The antibody covers a sheet of strands on its target, an SRPBCC family protein from Actinomycetes, and reaches onto a neighbouring helical stretch. Acidic and basic side chains mingle on the strands, while the helical edge is basic. Nothing here comes from measurement: every structure and every effect on binding is a prediction.

The target sequence is: MAVSSELSAEPEKVWARAIDPSGINDELRPLMRMTVPRGLPDFGLADPEPGNIGRSWLLLFGFLPFDYDDLNIVRLEPGRSFLERSSMLSMRLWEHERTLDPLGSDRCRLTDRVAWEPRLPLPGRLFRPLVRAIFKHRHRRLRRARYASNR

The starting antibody Fv is: VH: EVQLQQSGPGLVKPSQTLSLTCAISGDSITNDDAEWNWIRQSPSRGLEWLGRTFYNDKFINDYAVSVKSRITINPDTSKNQFSLQLNSVTPEDTAVYYCARAVGMTLRRRVLLELDVWGQGTMVTVSS VL: QAVVTQPASVSGSPGQSITISCTGTSSDVRRYYLISWYQQHPGKAPKLIIYEDSKRPSGISYRFSGSKSGNTASLTISGLQAEDEANYYCSSGRELESFGGGTKVTVL

Structure prediction before any mutation:
């Protein structure tokens, strides 16, 4: 499953927000919030080692825990893409790739690709409308976001 | 079982439009687990990805920066095909052109895509 | 500029093992990329032989193996045969935009 948006912002600024915990949580507002894993320093996504980062809890409406993501980074190319291949309470496997394609000095395309396998023996397609809605919401917020500028 | 069959002229005059078609059998162009790509190969540039089209509620196109001002990829659901148009060609566009499908290679995962099926290739010469 | 580089040619005798390198030009291949390898015989389209650094698609001989360490990925062909004479391409990162320059394998 893929969701993509063209953004009228500098690729570097879009990337910085797209990998930052506060930027990710702005995408998720008001639906949910993800906690910052203990193994992830506030500034540490610029060039992390591949591997297990730690557990991020998913909080419905920002306060009610309902799931978790045991973050595992398979690869990260700074400014271009990351791929997580993680486990969740609800999912035996969760894959998420976020890619950034520059379209010029002040334009880029951001694409999220996701795949999953539920822990219960349920068809994964039952989750597709929910996952699609979440990522469409995230992309709506990405298109409305204000990207940071250095002062 | 999935096959890609290319068609189109092998000779194009400079400044004209290169136009190629890729017919899909054994899969659907609206398969939302797949992406449909054009790649070219020349002695000077090697293998060069040109662009892709894929279905996600609607068709979305991505083009390589090097050709984005000149390229169009058109999906055709009624014929289960996708086409390449490259405008204002020069002799530097002389290459073998391939279409290719990108899909996930892991059984239940469709995030990481690989070019698993290729068309037969079309040699296109740009010459007067 | 290419993200990865390959040697122009490698040769070996039948039955030998050969290795083709795929080296990042300015990046850490181990951390940044998942490497795929393609085989291309003259006049034919490329064929995927290795994906995700070391996995083989169905129908690909176990004589082909892939590995990745530091800034280099490697394709090893063991038990070299005449039919292995071809060009080999690595692809990195966002695999659809970054092919190596290719390596011609000659079987002596």
């Amino acid at each position: 499953m893929a969701v993509s948006s063209e953004l009228s912002a500098e690729p570097e600024k879009v990337w910085a927000r797209a990998i930052d915990p506060s930027g990710i949580n702005d995408e998720l507002r008001p639906l949910m919030r993800m906690t910052v894993p203990r193994g992830l320093p506030d500034f540490g996504l610029a060039d992390p080692e591949p591997g297990n980062i730690g557990r991020s809890w998913l909080l419905l409406f920002g306060f009610l825990p309902f799931d978790y993501d045991d973050l595992n980074i398979v690869r990260l190319e700074p400014g271009r893409s990351f791929l997580e291949r993680s486990s969740m309470l609800s999912m035996r496997l969760w894959e998420h790739e976020r890619t950034l394609d520059p379209l010029g000095s002040d334009r880029c395309r951001l694409t999220d690709r996701v795949a999953w396998e539920p822990r219960l023996p349920l068809p994964g397609r039952l989750f597709r409308p929910l996952v699609r809605a979440i990522f469409k919401h995230r992309h709506r917020r990405l298109r409305r976001a204000r990207y940071a500028s250095n002062r | 079982e999935v096959q890609l069959q290319q068609s189109g002229p092998g000779l194009v005059k400079p400044s004209q439009t290169l136009s190629l078609t890729c017919a899909i059998s054994g899969d659907s162009i609206t398969n939302d687990d797949a992406e449909w790509n054009w790649i070219r190969q020349s002695p000077s540039r090697g293998l060069e990805w040109l662009g892709r089209t894929f279905y996600n509620d609607k068709f979305i196109n991505d083009y390589a920066v090097s050709v984005k001002s000149r390229i169009t990829i058109n999906p055709d659901t009624s014929k289960n095909q996708f086409s390449l148009q490259l405008n204002s060609v020069t002799p530097e566009d002389t290459a073998v052109y391939y279409c290719a499908r990108a899909v996930g290679m892991t059984l239940r995962r469709r995030v990481l895509l690989e070019l698993d099926v290729w068309g037969q290739g079309t040699m296109v010469t740009v010459s007067s | 500029q290419a993200v990865v580089t390959q040697p122009a040619s490698v040769s070996g005798s039948p039955g030998q093992s050969i290795t083709i390198s795929c080296t990042g030009t300015s990046s850490d291949v181990r951390r940044y990329y998942l490497i795929s390898w393609y085989q291309q015989h003259p006049g034919k389209a490329p064929k995927l032989i290795i994906y995700e650094d070391s996995k083989r698609p169905s129908g690909i001989s176990y004589r082909f193996s892939g590995s990745k360490s530091g800034n280099t990925a490697s394709l090893t062909i063991s038990g070299l045969q005449a039919e292995d004479e071809a060009n080999y391409y690595c692809s990195s990162g966002r695999e659809l935009e970054s092919f190596g320059g290719g390596t011609k394998v000659t079987v002596l």

Numbering runs sequentially along each chain. H: marks the antibody's heavy chain and L: its light chain, and residues without a prefix belong to the target. Each design is made from, and compared with, the working design, which is the best so far.

Q: What happens with I to R at position H:60, in CDR-H2?

A: Computed binding goes down sharply, and the starting antibody remains the working design. The isoleucine only grazes S4. With arginine there is no reliable pose, so contacts cannot explain the loss, though a positive charge may be unwelcome near target arginines such as R109.

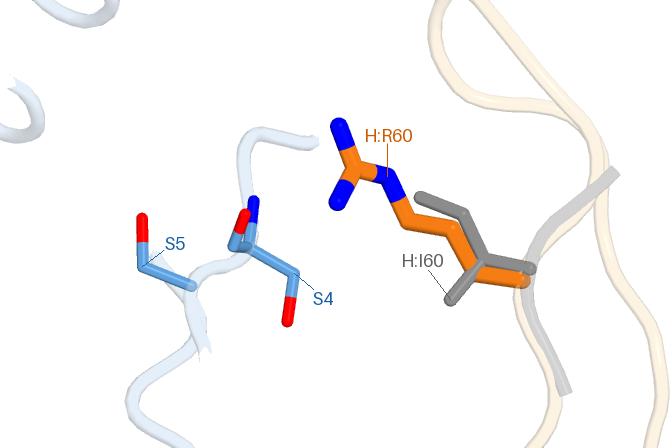
I to R at H:60 near S4 and S5, with the variant laid onto the earlier pose, the old side chain gray, the new one orange and target residues blue. In every panel, a dashed line is a polar contact in that particular model; a bond that most other predictions lack is treated as absent in the text.

Q: How does F to W at position H:54, also in CDR-H2, fare?

A: Computed binding goes up, and this becomes the working design. Phenylalanine hardly reaches A2, whereas the larger tryptophan rests against T111 on the sheet, and H:I60 now lies against R109. The closer fit may contribute to the gain.

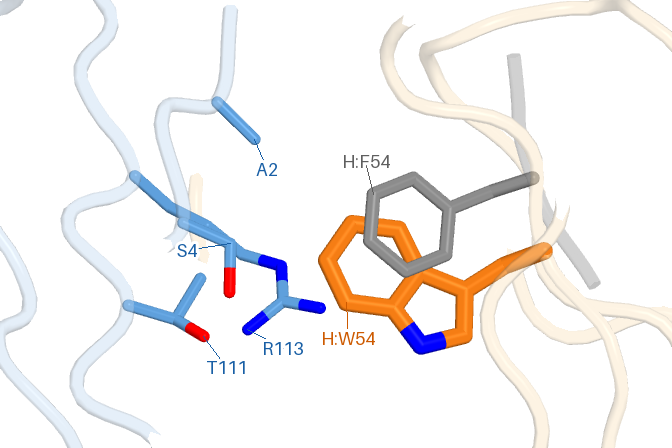
F to W at H:54, with A2, S4, T111 and R113.

Q: What about R to G at position L:30, in CDR-L1?

A: Computed binding goes down, so the arginine stays. It forms a salt bridge with E49, which glycine cannot replace. Its neighbours L:R31 and L:Y32 also lose their polar links to D47, suggesting that the loop's grip on this acidic patch loosens. A new salt bridge from H:R108 to E117 does not make up the difference.

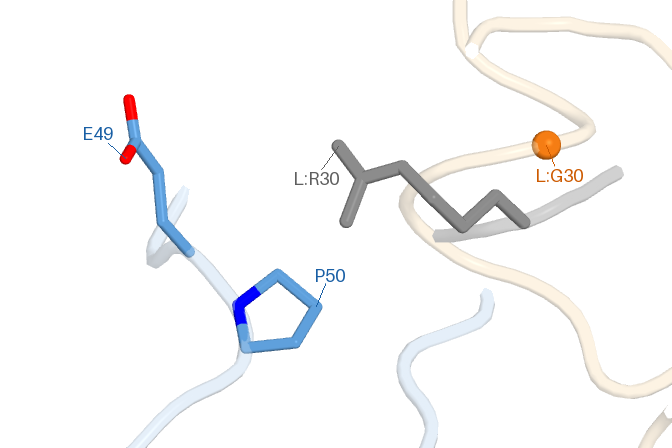
R to G at L:30, with E49 and P50.

Q: What does R to Y at position H:110, in CDR-H3, do?

A: It sends computed binding down and is discarded. Arginine pairs with E95, despite sitting near the positive R85. Tyrosine lies against L93 and E95 but has no charge, so the salt bridge seems worth more than the ring's packing.

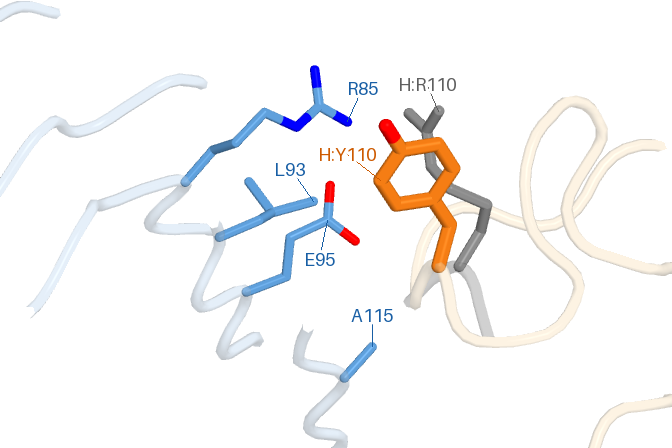
R to Y at H:110, with R85, L93, E95 and A115.

Q: What follows from E to R at position L:95, in CDR-L3?

A: Up goes computed binding, and the change joins the working design. The glutamate has no lasting contact. Arginine reaches E97 to form a salt bridge and lies along R113, despite their shared charge. Placing a positive group near the sheet's acidic residues plausibly helps.

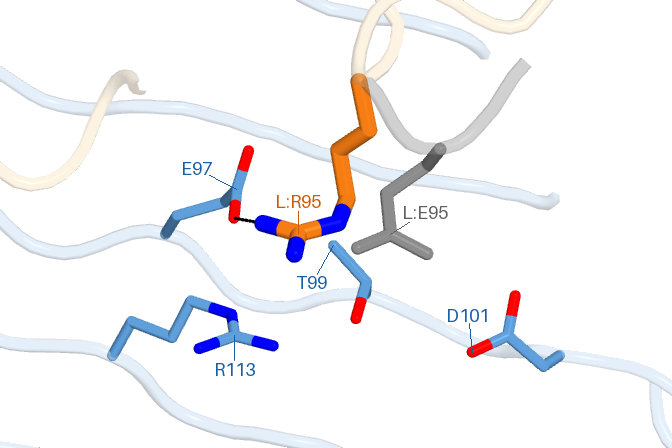
E to R at L:95, with E97, T99, D101 and R113.

Q: What if E to D at position H:35, N to L at H:61, R to P at H:110 and L to Y at L:34 come together?

A: Computed binding goes down steeply, and none is kept. H:D35 preserves the salt bridge to R113, and H:61 only brushes R109 before and after. Proline at H:110 gives up the salt bridge to E95, while L:34 trades packing against R75 for a hydrogen bond to R85. L:R95 also leaves E97 for D101. The loss cannot be assigned to any one change.

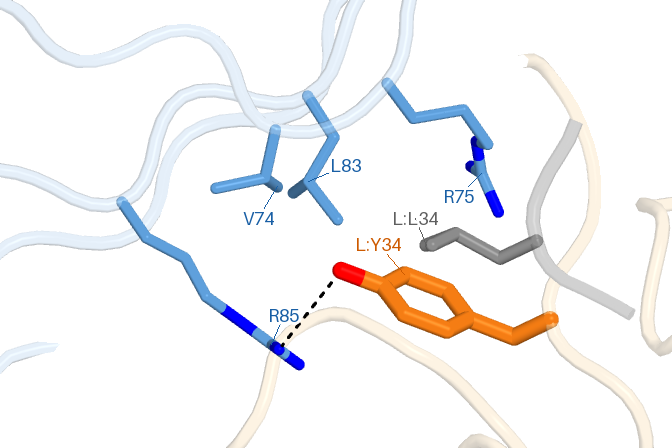
L to Y at L:34, with V74, R75, L83 and R85.

Q: How does the antibody respond to V to G at position H:111, in CDR-H3?

A: Its computed binding goes down, and valine is retained. Valine nestles among L83, E95, E97, R113 and V114, with its backbone hydrogen-bonded to E95. Glycine holds none of these contacts, and the salt bridges from H:R110 to E95 and from L:R95 to E97 disappear too. The valine probably anchors the loop on the sheet.

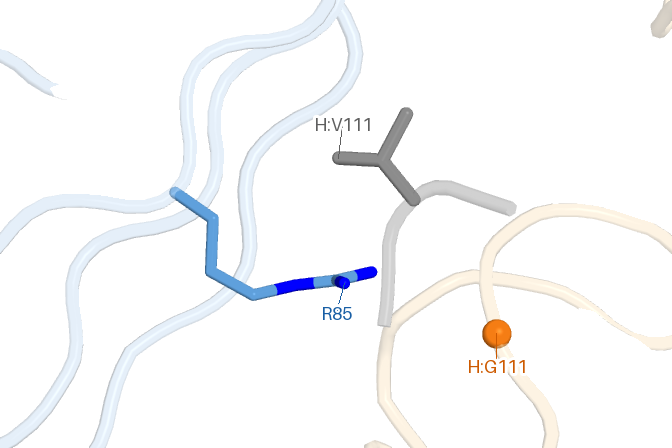
V to G at H:111 near R85, with the old binder laid onto the new pose.

Q: What comes of N to Q at position H:56, in CDR-H2?

A: Computed binding stays about level, and the working design is unchanged. Both amides rest against A2, and the longer glutamine adds a hydrogen bond to its backbone. Elsewhere, H:V111 loses touch with L83 and L:L34 with R75, which may offset the new bond.

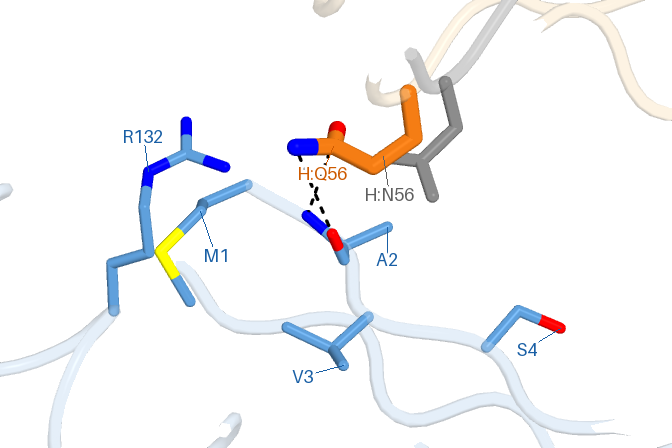
N to Q at H:56, with M1, A2, V3, S4 and R132.

Q: And R to W at position H:110?

A: Computed binding goes down, so tryptophan is set aside. The packing and salt bridge with E95 give way to glancing contact with M1 and R113, and L:R95 loses its pairing with E97. As with tyrosine, a ring appears to be a poor substitute for the charge.

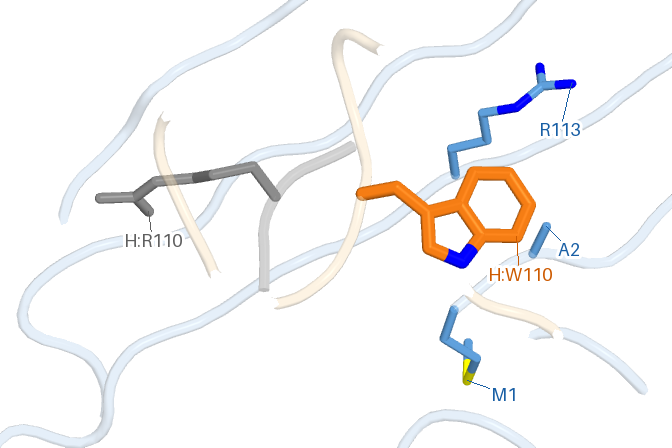
R to W at H:110 near M1, A2 and R113, with the old binder laid onto the new pose.

Q: What is the effect of E to Q at position H:35, in CDR-H1?

A: Computed binding goes a long way down, and glutamate stays. Glutamine has nearly the same shape but no charge, and the salt bridge to R113 dwindles to a faint touch. L:R95 also moves from E97 to D101. Such a large loss from so small a change suggests that the negative charge facing R113 is central.

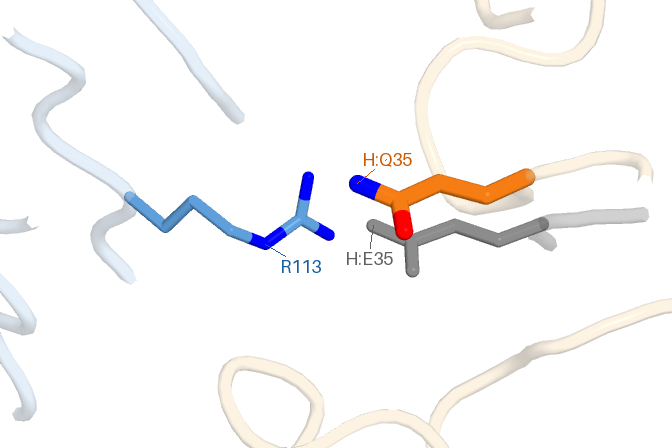
E to Q at H:35, with R113.

Q: Where does W to I at position H:54 lead?

A: Computed binding hardly moves, and the working design keeps tryptophan. Its ring lies against T111 and R113, while isoleucine makes no stable contact, and H:D57 loses its salt bridge to K136. New contacts, including one from H:N56 to the A2 backbone, may compensate. The ring's packing therefore seems dispensable and cannot fully explain the earlier gain over phenylalanine.

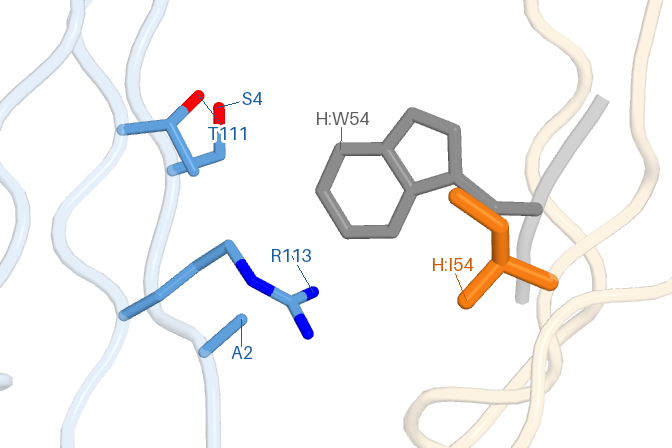
W to I at H:54, with A2, S4, T111 and R113.

Q: How about V to T at position H:111?

A: Down goes computed binding, and the change is dropped. Threonine matches valine's shape but replaces a methyl group with a hydroxyl. It hydrogen-bonds to E95 and still meets E97 and R113, yet loses L83 and V114, while L:R95 parts from E97. The spot seems to prefer a nonpolar group, even with charged residues around it.

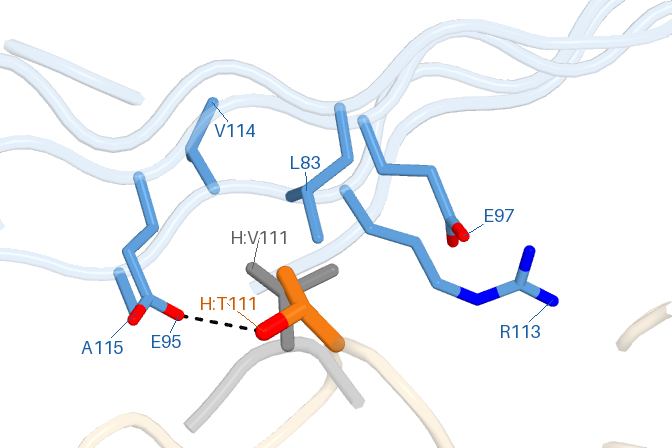
V to T at H:111, with L83, E95, E97, R113, V114 and A115.

Q: What does R to P at position L:94, in CDR-L3, bring?

A: Computed binding goes up, making this the working design. The arginine lies against R80, another positive residue. With proline, the backbone at this position hydrogen-bonds to R75. Elsewhere, H:N56 bonds to the A2 backbone and H:R110 switches its salt bridge from E95 to E117. Proline may help by stiffening the loop and removing a charge from basic surroundings.

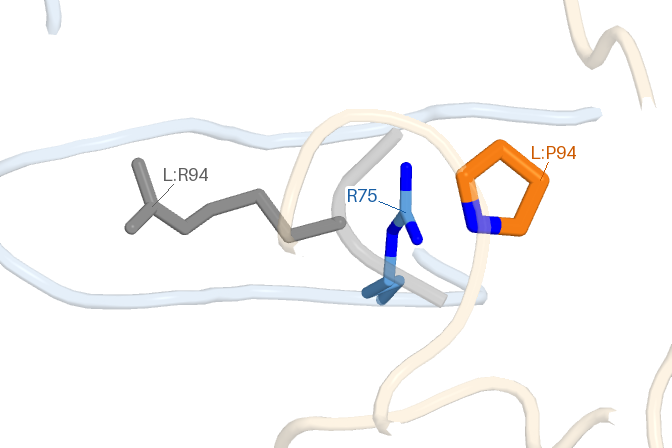
R to P at L:94 near R75, with the old binder laid onto the new pose.

Q: What happens with R to G at position H:110?

A: Computed binding goes down, and arginine remains. It now packs against L93 and pairs with E117, whereas glycine only skims E95 and A115. H:L107 takes up contact with L93, but H:W54 loses T111. Since small and large neutral residues both fall short, the positive charge is the likeliest thing missing.

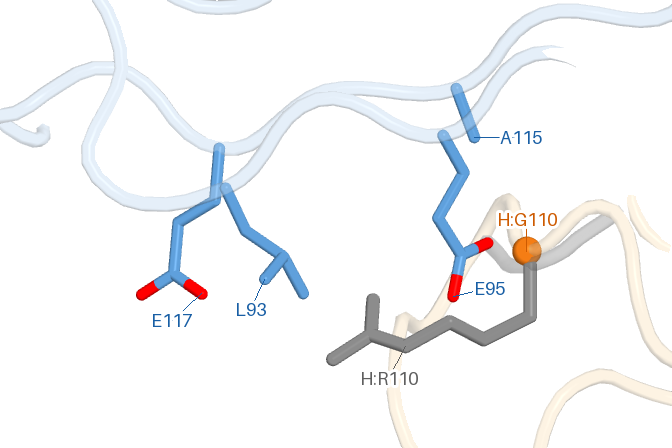
R to G at H:110, with L93, E95, A115 and E117.

Q: What results from combining N to A at position H:56, D to V at H:116, R to G at L:30 and L to F at L:34?

A: Together they send computed binding up, and all four enter the working design. H:A56 still rests on A2 but loses the hydrogen bond, and L:F34 lies against R75 as leucine did. H:116 has no lasting target contact in either form. L:R30 by now scarcely reaches E49, so glycine may cost less than it did earlier. The pose shifts, and H:D32 gains contact with M1, a hydrogen bond to the A2 backbone and a salt bridge to R132, which H:D57 releases. No single change can be credited.

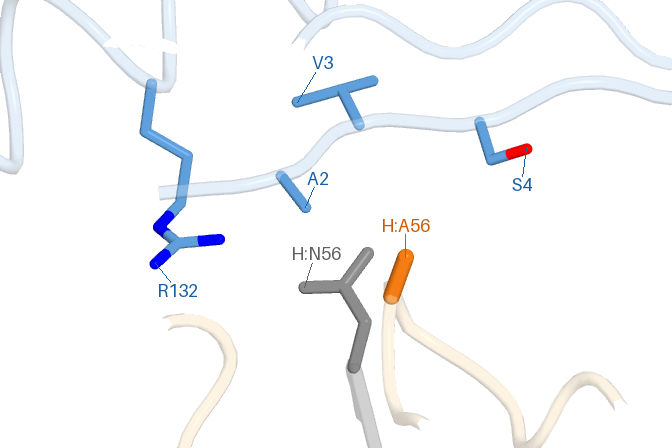
N to A at H:56, with A2, V3, S4 and R132.

Q: How does V to L at position H:111 turn out?

A: Computed binding goes down heavily, so valine stays. Leucine keeps the backbone hydrogen bond to E95 and the packing against E95, R113, V114 and A115, and adds L83 and H96. On the light chain, L:D53 loses its salt bridge to R75. The contacts do not readily explain so large a drop, though the longer side chain may crowd the site.

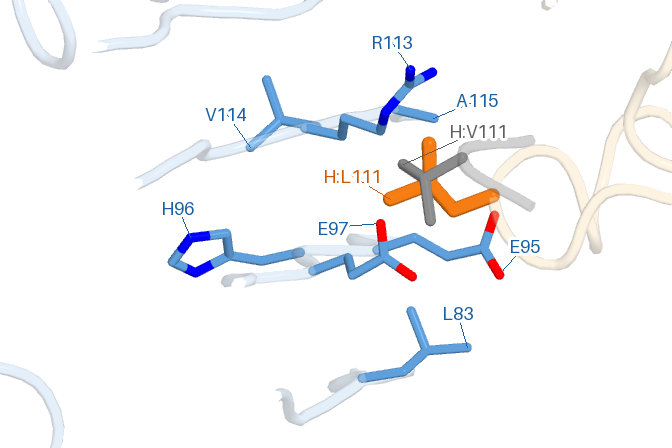
V to L at H:111, with L83, E95, H96, E97, R113, V114 and A115.

The best design carries H:W54, H:A56, H:V116, L:G30, L:F34, L:P94 and L:R95. Its computed binding is far above that of the starting antibody, and its interface is predicted with confidence.

Its sequence is: VH: EVQLQQSGPGLVKPSQTLSLTCAISGDSITNDDAEWNWIRQSPSRGLEWLGRTWYADKFINDYAVSVKSRITINPDTSKNQFSLQLNSVTPEDTAVYYCARAVGMTLRRRVLLELVVWGQGTMVTVSS VL: QAVVTQPASVSGSPGQSITISCTGTSSDVGRYYFISWYQQHPGKAPKLIIYEDSKRPSGISYRFSGSKSGNTASLTISGLQAEDEANYYCSSGPRLESFGGGTKVTVL

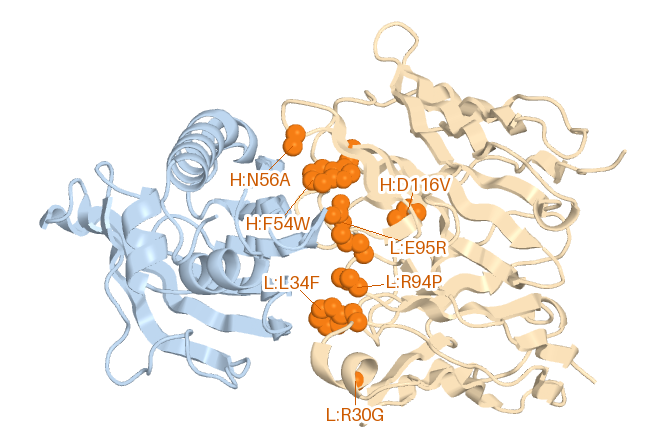
The whole final complex, with the target pale blue, the binder pale orange and the side chains that differ from the start as orange spheres.

The predictions favor a binder that matches the sheet's charges around a small nonpolar anchor. The clearest preferences are an acid at H:35 facing R113, arginine at H:110 within reach of E95 or E117, and valine at H:111 against E95, R113, V114 and A115. At the edges, the best model sets the aspartates H:D32, H:D33 and H:D57 against the helical R128, R132 and K136, and lays the CDR-L1 aromatic rings over R75 to P78, although these contacts are not tested in isolation.

The predictions also favor proline over arginine at L:94, and arginine over glutamate at L:95, though that arginine's salt bridge to E97 is absent from the final pose. There is more freedom at H:54, where isoleucine does about as well as tryptophan, and at H:56. They argue against arginine at H:60, against removing the charge at H:35 or H:110, and against making H:111 smaller, larger or more polar.